Target, a NIPSNAP domain-containing protein from Streptomyces: MITEYRRYRCAPDDAPDLEHRFRHLAAPLFAAHGFRVAGAWTPARTGAAGDFLYAVHWSDTQAMAEGWQRFRDDPAWQRGRRHPRYERLRPEITSTAWRPADFLGPAGRR

Starting design, an 87-residue minibinder: QELSDKEMLREYLREIEEMKRYLKRERRRNRHHHHHHHHHHHHHREEKLAFALFLVDIVEERIKTTDPRENERFFRIFVRYIMSLLQ

Predicted starting complex, target first:
């Protein structure tokens, strides 16, 4: 199992539409594709509009690559992201993938 | 099976058409209420109904262009989500 953390950043003026797209298009499509979303977060500081993080669990890196390929190729995503509210959105996206670490576990690490 | 796949597609398209009729009727009903003194709530509901119809069009396109057997989970989840926009 691996966990992918994806961070989205955009100009504050774009944040309402980016959040709208995530809430109303991306998240339902994640569910439809069976993505195991572990959570979503915004920075703990004030004034952080246009900055959020979410996590997805995958069985391995191949499942991650295939999952995102299916999502990108989904006609619902392709057409939906061209809605007038979303068409201009160009968020900066970074992605990192992580394996579970055993050094924080008790005796069960073995 | 081809026959099962064609039957699944026909059923999905029927449900989509029923959703379209329902949403369009709700938009007409909401427009008639604009002549009452609470226009703020009717404007917000109009925006939700218009967006729901946009999503239904997206669902229809996906159903027509993907394997019907791969659409069951998608259709169930996305239809539930679309209807929840009206709550």
């Amino acid at each position: 199992m691996i966990t992918e953390y994806r961070r989205y950043r955009c100009a504050p003026d774009d944040a309402p539409d980016l959040e709208h797209r995530f809430r109303h298009l991306a998240a339902p499509l994640f569910a439809a594709h069976g993505f195991r979303v572990a959570g979503a977060w915004t920075p703990a500081r004030t004034g952080a509009a246009g900055d959020f993080l979410y996590a997805v669990h995958w069985s391995d890196t191949q499942a991650m690559a295939e999952g995102w390929q299916r999502f990108r190729d989904d006609p619902a995503w392709q057409r939906g992201r061209r809605h007038p509210r979303y068409e201009r959105l160009r968020p900066e996206i970074t992605s990192t993938a992580w394996r579970p670490a055993d050094f924080l576990g008790p005796a069960g690490r073995r | 099976q081809e026959l099962s796949d064609k039957e699944m597609l026909r059923e999905y398209l029927r449900e989509i058409e029923e959703m379209k009729r329902y949403l369009k009727r709700e938009r007409r009903r909401n427009r008639h209420h604009h002549h009452h003194h609470h226009h703020h709530h009717h404007h917000h509901r109009e925006e939700k109904l218009a967006f729901a119809l946009f999503l239904v069009d997206i669902v229809e396109e996906r159903i027509k262009t993907t394997d019907p057997r791969e659409n069951e989970r998608f259709f169930r989840i996305f239809v539930r989500y679309i209807m929840s926009l009206l709550q």

The site is a largely helical surface of the target, running from His20 to Gly34 and from Asp74 to Tyr86. The binder meets it with its second helix, from Phe51 to Arg62, and its third, from Arg73 to Tyr81. Every structure and outcome here is computed, and none is measured. Each variant changes the binder and is compared with the working design, the best so far.

## Positions 62 and 74

Problem: Do Arg62 to Glu and Phe74 to Trp together damage the interface?

Solution: Yes, binding likely suffers badly, and both are dropped. Arg62 forms a salt bridge with target Asp74, while the binder's Phe74 rests on target Leu29, Ala32 and Ala76. The variant cannot be placed reliably. Glutamate could repel the aspartate and tryptophan could crowd its neighbours, but the effects cannot be separated.

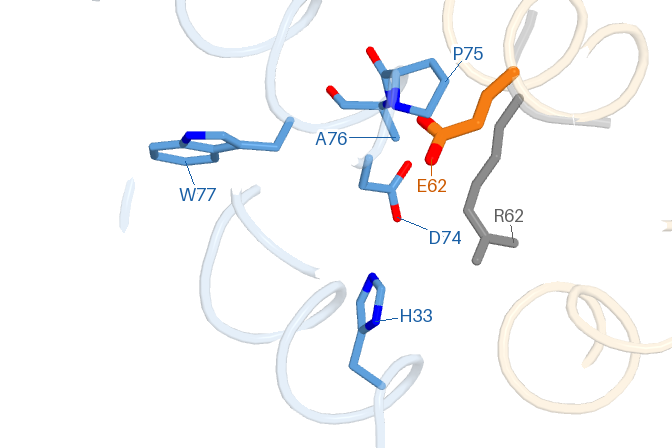
Arg62 to Glu, laid onto the earlier design's pose near target Asp74 and Ala76, with the old side chain gray, the new one orange and target residues blue. These views use one predicted model apiece and draw its polar contacts as dashes; the text follows the consensus of the predictions, so the two can differ.

## Positions 55 and 62

Problem: Could Leu55 to Tyr with Arg62 to His give a tighter hold?

Solution: No, the predicted hold is far looser, with no dependable pose, so neither stays. Leu55, on the second helix, only grazes target His24 and Leu25. Tyrosine may be too large there, or the shorter, mostly neutral histidine may fail to replace arginine's salt bridge.

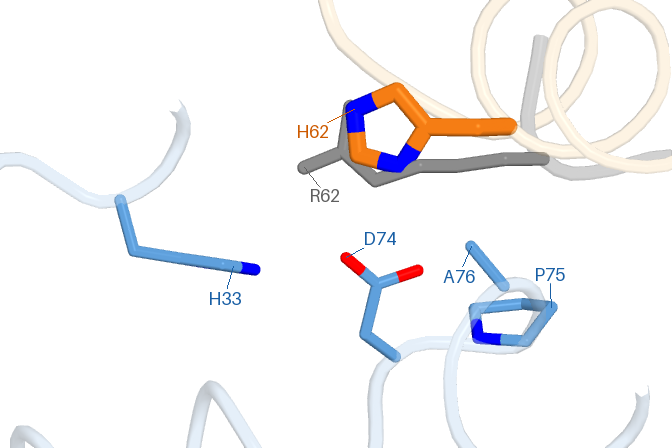
Arg62 to His near target His33, Asp74 and Ala76.

## Position 51

Problem: Does Phe51 to Tyr make a better binder?

Solution: Yes, it is predicted to be better, and Tyr51 enters the working design. The ring still sits among target His20, His24, His83 and Tyr86, and now forms hydrogen bonds to Tyr86 and the His24 backbone. A hydroxyl plausibly suits this aromatic yet polar pocket.

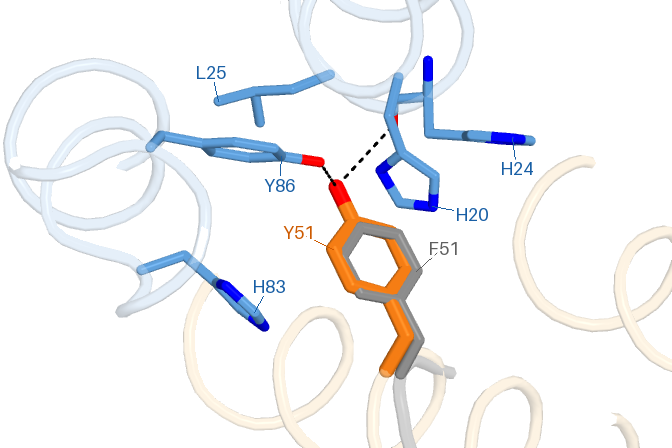
Phe51 to Tyr among target His20, His24, His83 and Tyr86.

## Position 58

Problem: After Ile58 to Tyr, does binding go down?

Solution: Yes, predicted binding falls sharply, and isoleucine stays. Ile58 lies on the second helix against target Ala76, Arg79 and Gly80. With tyrosine, no trustworthy pose emerges. Alanine and glycine let the helices approach closely, probably leaving too little room for a rigid ring.

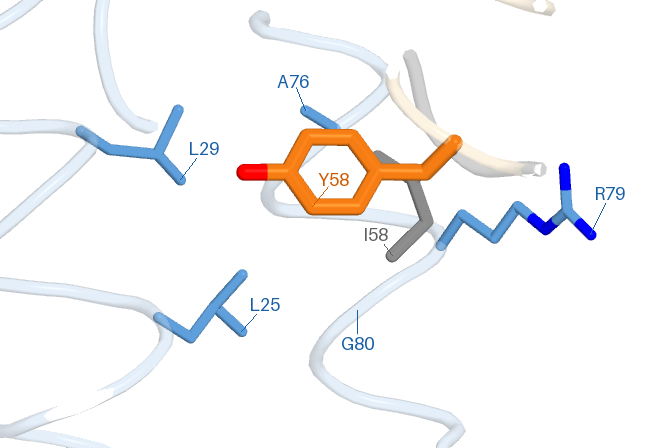
Ile58 to Tyr near target Ala76, Arg79 and Gly80.

## Position 8

Problem: Does binding survive Met8 to Leu intact?

Solution: Yes, the model leaves it about the same, and the change is not adopted. This position is on the first helix, and neither side chain makes lasting contact with the target.

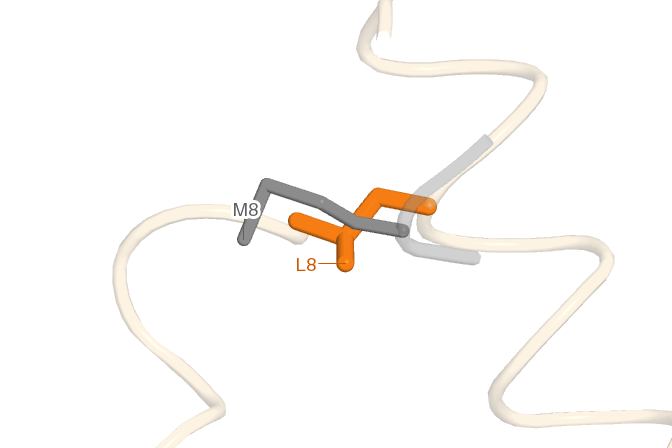
Met8 to Leu, with no target residue close enough to draw.

## Position 51 again

Problem: Does Tyr51 to Arg damage the interface?

Solution: Yes, binding likely suffers greatly, so tyrosine remains. The variant has no reliable pose. Arginine can donate hydrogen bonds, but a flexible, charged chain probably cannot fill the target's histidine-lined pocket as an aromatic ring does.

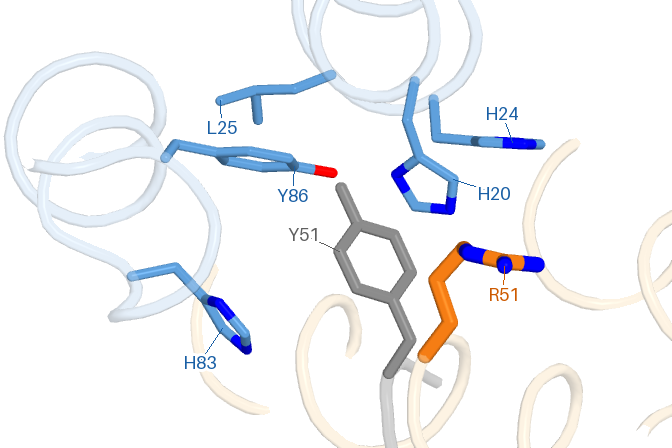
Tyr51 to Arg near target His20, His24, His83 and Tyr86.

## Position 57

Problem: Could Asp57 to Trp tighten the hold?

Solution: No, the predicted hold stays similar, and Asp57 is retained. From the second helix it just brushes target Arg79, and tryptophan finds no stable contact. A large hydrophobic side chain seems to add little without a surface to cover.

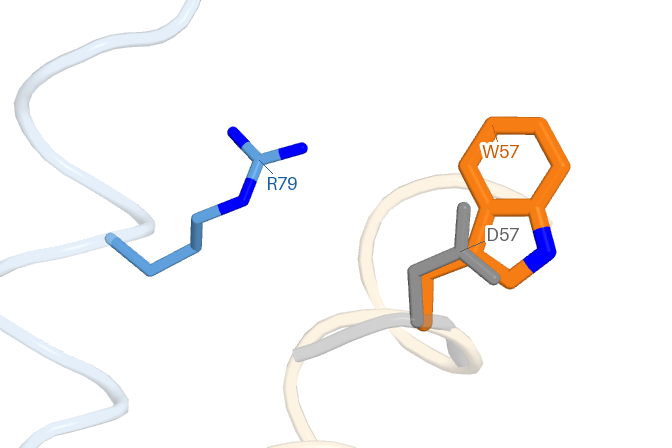
Asp57 to Trp near target Arg79.

## Position 73

Problem: Is the Arg73 to Lys variant a better binder?

Solution: No, the two are computed to be on par, and arginine stays. Arg73, on the third helix, hydrogen-bonds to the backbone of target Ala31. Lysine keeps the charge but only skims target Ala31, Ala32 and Gly34, suggesting that the bond is dispensable.

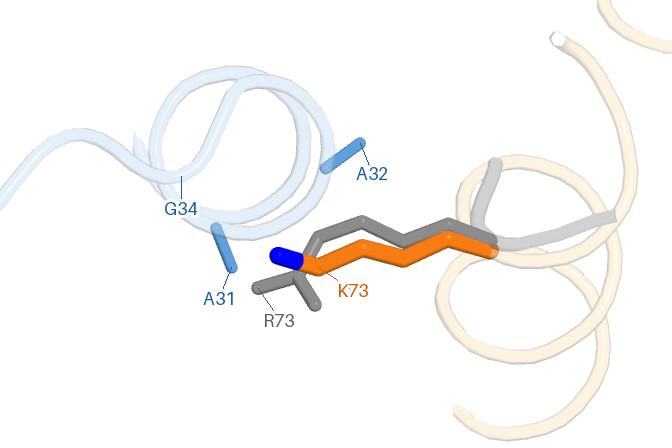
Arg73 to Lys near target Ala31, Ala32 and Gly34.

## Position 58 again

Problem: After Ile58 to Met, does binding go down?

Solution: No, predicted binding goes up instead, and Met58 is carried forward. It keeps target Ala76 and Arg79, gives up Gly80 and reaches Leu25, while the binder's Arg62 gains contact with target Ala76. A nonpolar side chain without a ring seems to suit this gap, though no one contact clearly explains the gain.

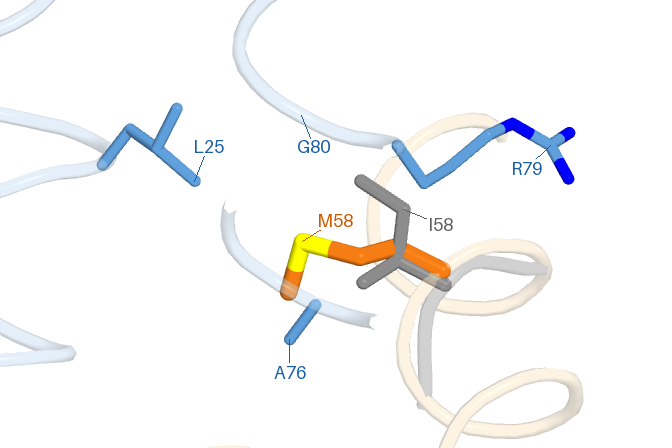
Ile58 to Met among target Leu25, Ala76, Arg79 and Gly80.

## Positions 55 and 85

Problem: Does binding survive Leu55 to His and Leu85 to Asn intact?

Solution: No, it weakens in the prediction, and both are discarded. The leucines, on the second and third helices, lightly touch target His24. His55 now hydrogen-bonds to its backbone, and Asn85 also bonds to that residue. Binder Tyr81 gains a bond to the target's Arg23 backbone, but Tyr51 loses its bond to the His24 backbone. The new bonds may not repay the cost of taking polar groups out of water, though neither change can be singled out.

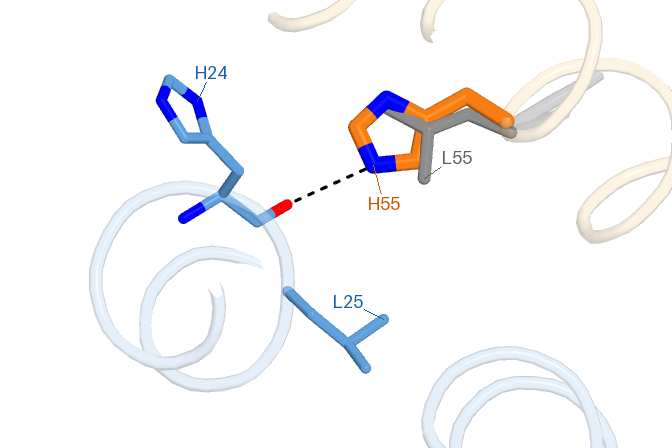
Leu55 to His beside target His24 and Leu25.

## Position 61

Problem: Does Glu61 to Asp damage the interface?

Solution: No, binding likely holds, though the change is not kept. On the second helix, the shorter acid still touches target Arg79 but loses the salt bridge. Binder Tyr51 also loses its bond to the target's His24 backbone. Neither interaction appears essential.

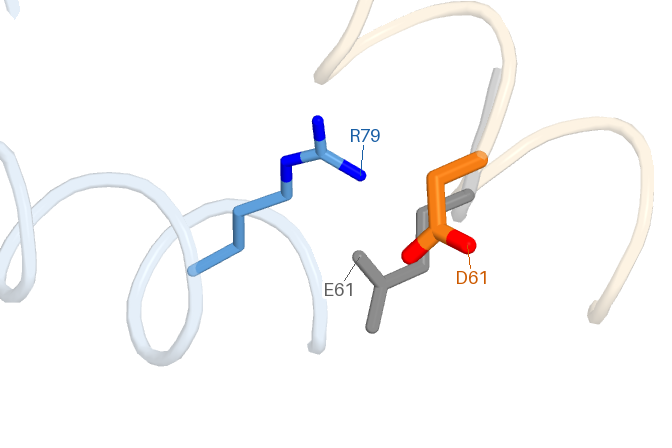
Glu61 to Asp beside target Arg79.

## Positions 54 and 61

Problem: Could Phe54 to Tyr with Glu61 to Pro give a tighter hold?

Solution: No, the modelled hold is much looser, the pose is uncertain, and both are rejected. Phe54 lies against target Gly80 and His83, where an added hydroxyl may not fit. Proline removes the salt bridge to target Arg79 and, perhaps more seriously, tends to break a helix. Either change could be responsible.

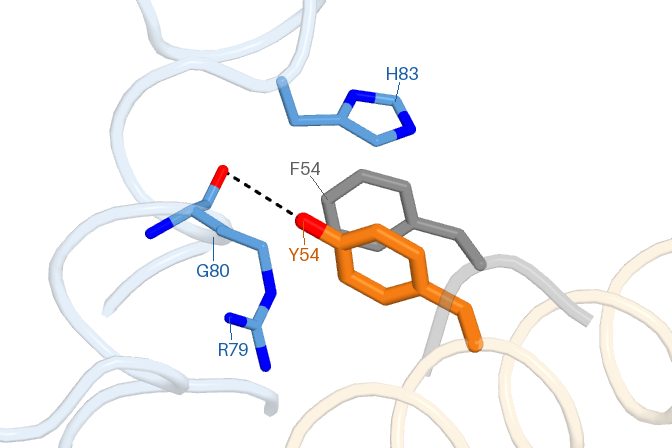
Phe54 to Tyr near target Arg79, Gly80 and His83.

## Position 78

Problem: Does Phe78 to Met make a better binder?

Solution: Yes, the prediction is better, and Met78 joins the working design. From the third helix it keeps contact with target Pro28 and Leu29 and adds Ala32. Flexible methionine may follow this nonpolar patch more closely than a flat ring. The gain comes although binder Arg73 loses a bond to the target's Ala32 backbone and Tyr81 no longer rests against target His24.

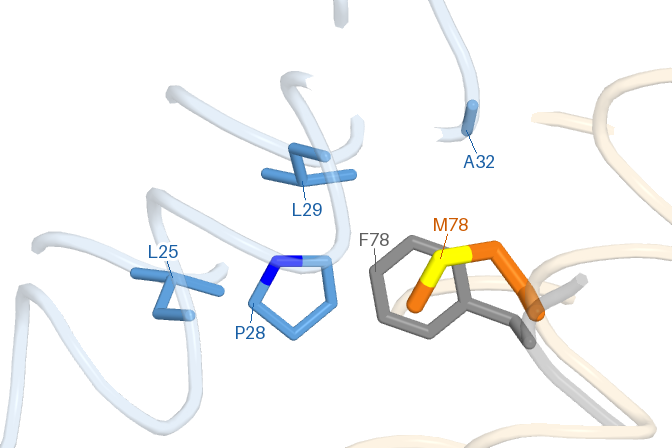
Phe78 to Met near target Pro28, Leu29 and Ala32.

## Position 54

Problem: After Phe54 to His, does binding go down?

Solution: Yes, it is expected to drop steeply, so phenylalanine stays. Phe54 now covers target Arg79, Gly80 and His83, whereas the histidine variant has no credible pose. The surface over the glycine probably favors a nonpolar ring over a smaller, polar one.

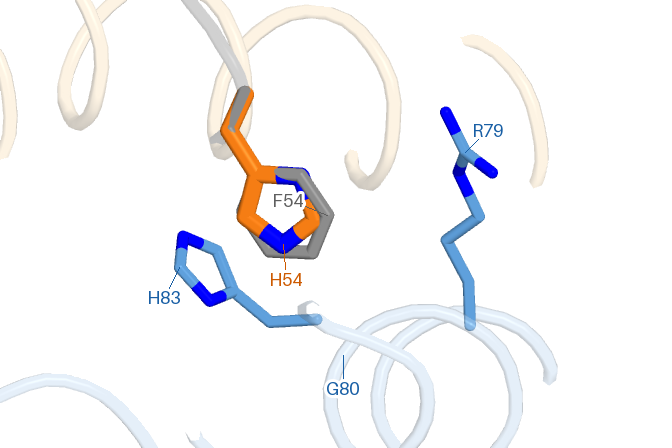
Phe54 to His, laid onto the earlier design's pose near target Arg79, Gly80 and His83.

## Position 66

Problem: Does binding survive Thr66 to Val intact?

Solution: Yes, predicted binding is about the same, and threonine is retained. These similarly shaped side chains both touch target Pro75 from the loop between the second and third helices. Binder Thr65 now touches that proline too, with no evident benefit.

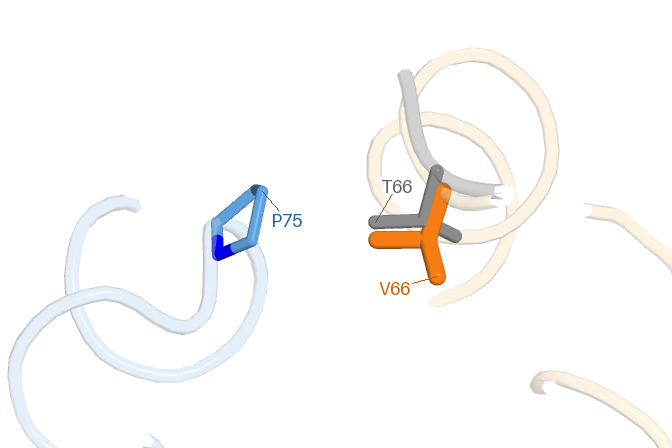
Thr66 to Val beside target Pro75.

## Positions 58 and 81

Problem: Do Met58 to Val and Tyr81 to His together damage the interface?

Solution: No, they likely benefit binding, and both are carried forward. Val58 keeps target Ala76 and Arg79 but lets go of Leu25. His81 preserves the hydrogen bond to target His24 and the contact with Pro28, and also lies against His24.

Binder Arg73, Ile77 and Leu85 gain contacts with target Ala32, Pro28 and His24, respectively. Meanwhile, binder Tyr51 loses its bond to the target's His24 backbone, Glu61 loses its salt bridge, and Met78 leaves target Leu29. Smaller side chains may let the third helix settle closer, but the credit belongs to the pair.

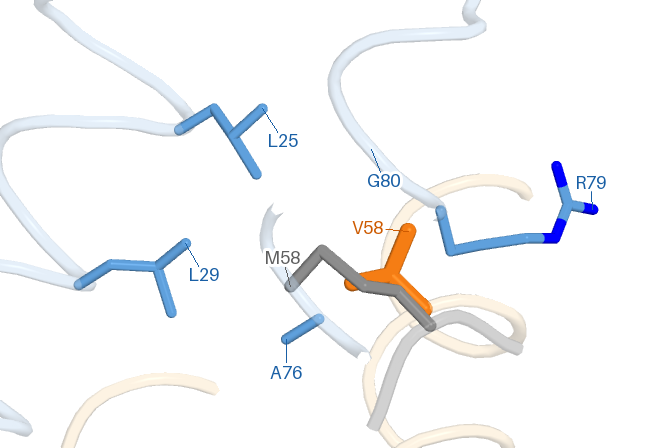
Met58 to Val near target Leu25, Ala76 and Arg79.

## Positions 41 and 61

Problem: Could His41 to Arg with Glu61 to Asp tighten the hold?

Solution: No, the computed hold stays similar, and neither is adopted. Position 41, earlier along the second helix, has no lasting target contact with either residue. Asp61 trades contact with target Arg79 for a glancing one with Pro75, again suggesting that this acid contributes little.

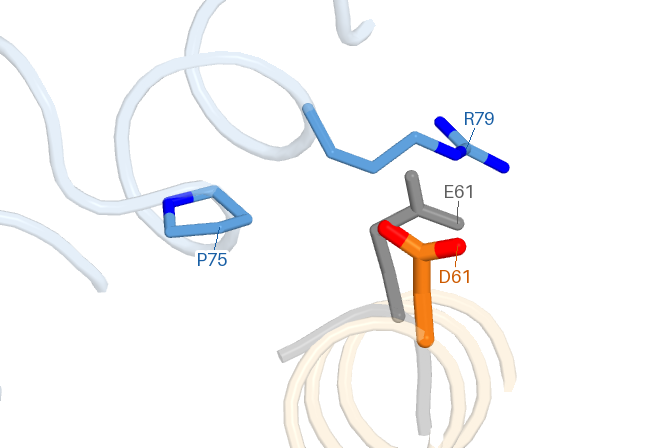
Glu61 to Asp near target Pro75 and Arg79.

## Position 41

Problem: Does His41 to Arg alone make a better binder?

Solution: No, the two designs are predicted to be on par, and histidine stays. Neither side chain engages the target consistently, so the added charge apparently finds no partner.

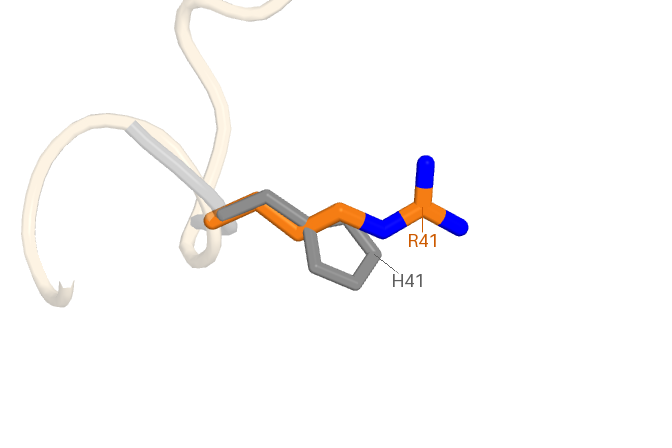
His41 to Arg, with no target residue near enough to show.

## Position 62

Problem: After Arg62 to Phe, does binding go down?

Solution: Yes, predicted binding falls a long way, and arginine remains. Phenylalanine touches target Asp74, Pro75 and Ala76 but cannot form the salt bridge to Asp74. Binder Glu61 regains its bridge to target Arg79, and His81 bonds to the target's His24 backbone, yet these do not compensate. The charge pair likely matters, which fits both earlier variants that remove Arg62.

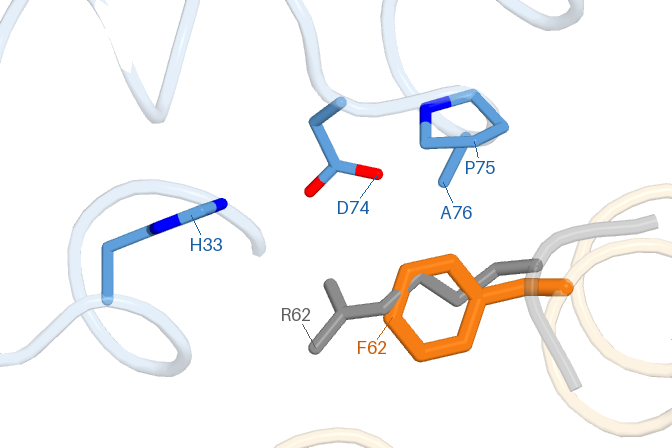
Arg62 to Phe near target Asp74, Pro75 and Ala76.

## What the target wants

The best design overall: QELSDKEMLREYLREIEEMKRYLKRERRRNRHHHHHHHHHHHHHREEKLAYALFLVDVVEERIKTTDPRENERFFRIMVRHIMSLLQ

It carries Phe51 to Tyr, Ile58 to Val, Phe78 to Met and Tyr81 to His. It is predicted to bind far better than the starting design, with a confidently modelled interface.

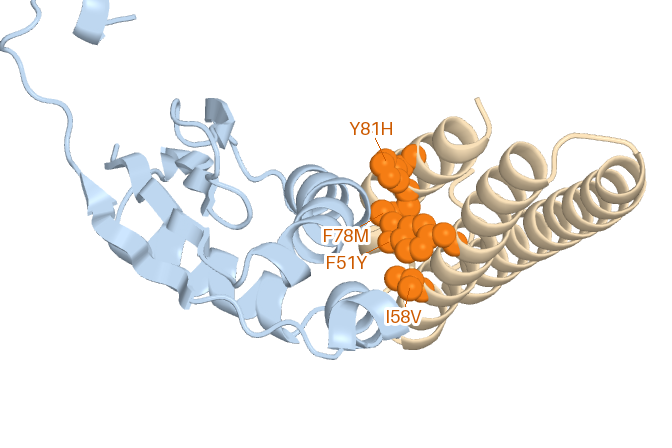
The final complex, with the target pale blue, the binder pale orange and side chains that differ from the start as orange spheres.

On the binder's second helix, the predictions favor Tyr51 in the target's histidine-lined pocket, bonded to Tyr86, and Phe54 over target Gly80. They favor a nonpolar, ring-free side chain at 58 and Arg62 paired with target Asp74.

On the third helix, Phe74 and Ile77 cover the target's nonpolar patch of Pro28, Leu29, Ala31 and Ala32, although neither is varied alone. Methionine is preferred to phenylalanine at 78. His81, supported only together with Val58, joins Leu85 against target His24.

The substitutions tried singly at binder positions 8, 41, 57, 61, 66 and 73 make little predicted difference. The predictions argue against arginine at 51, histidine at 54, tyrosine at 58, making 55 and 85 polar together, and giving up Arg62.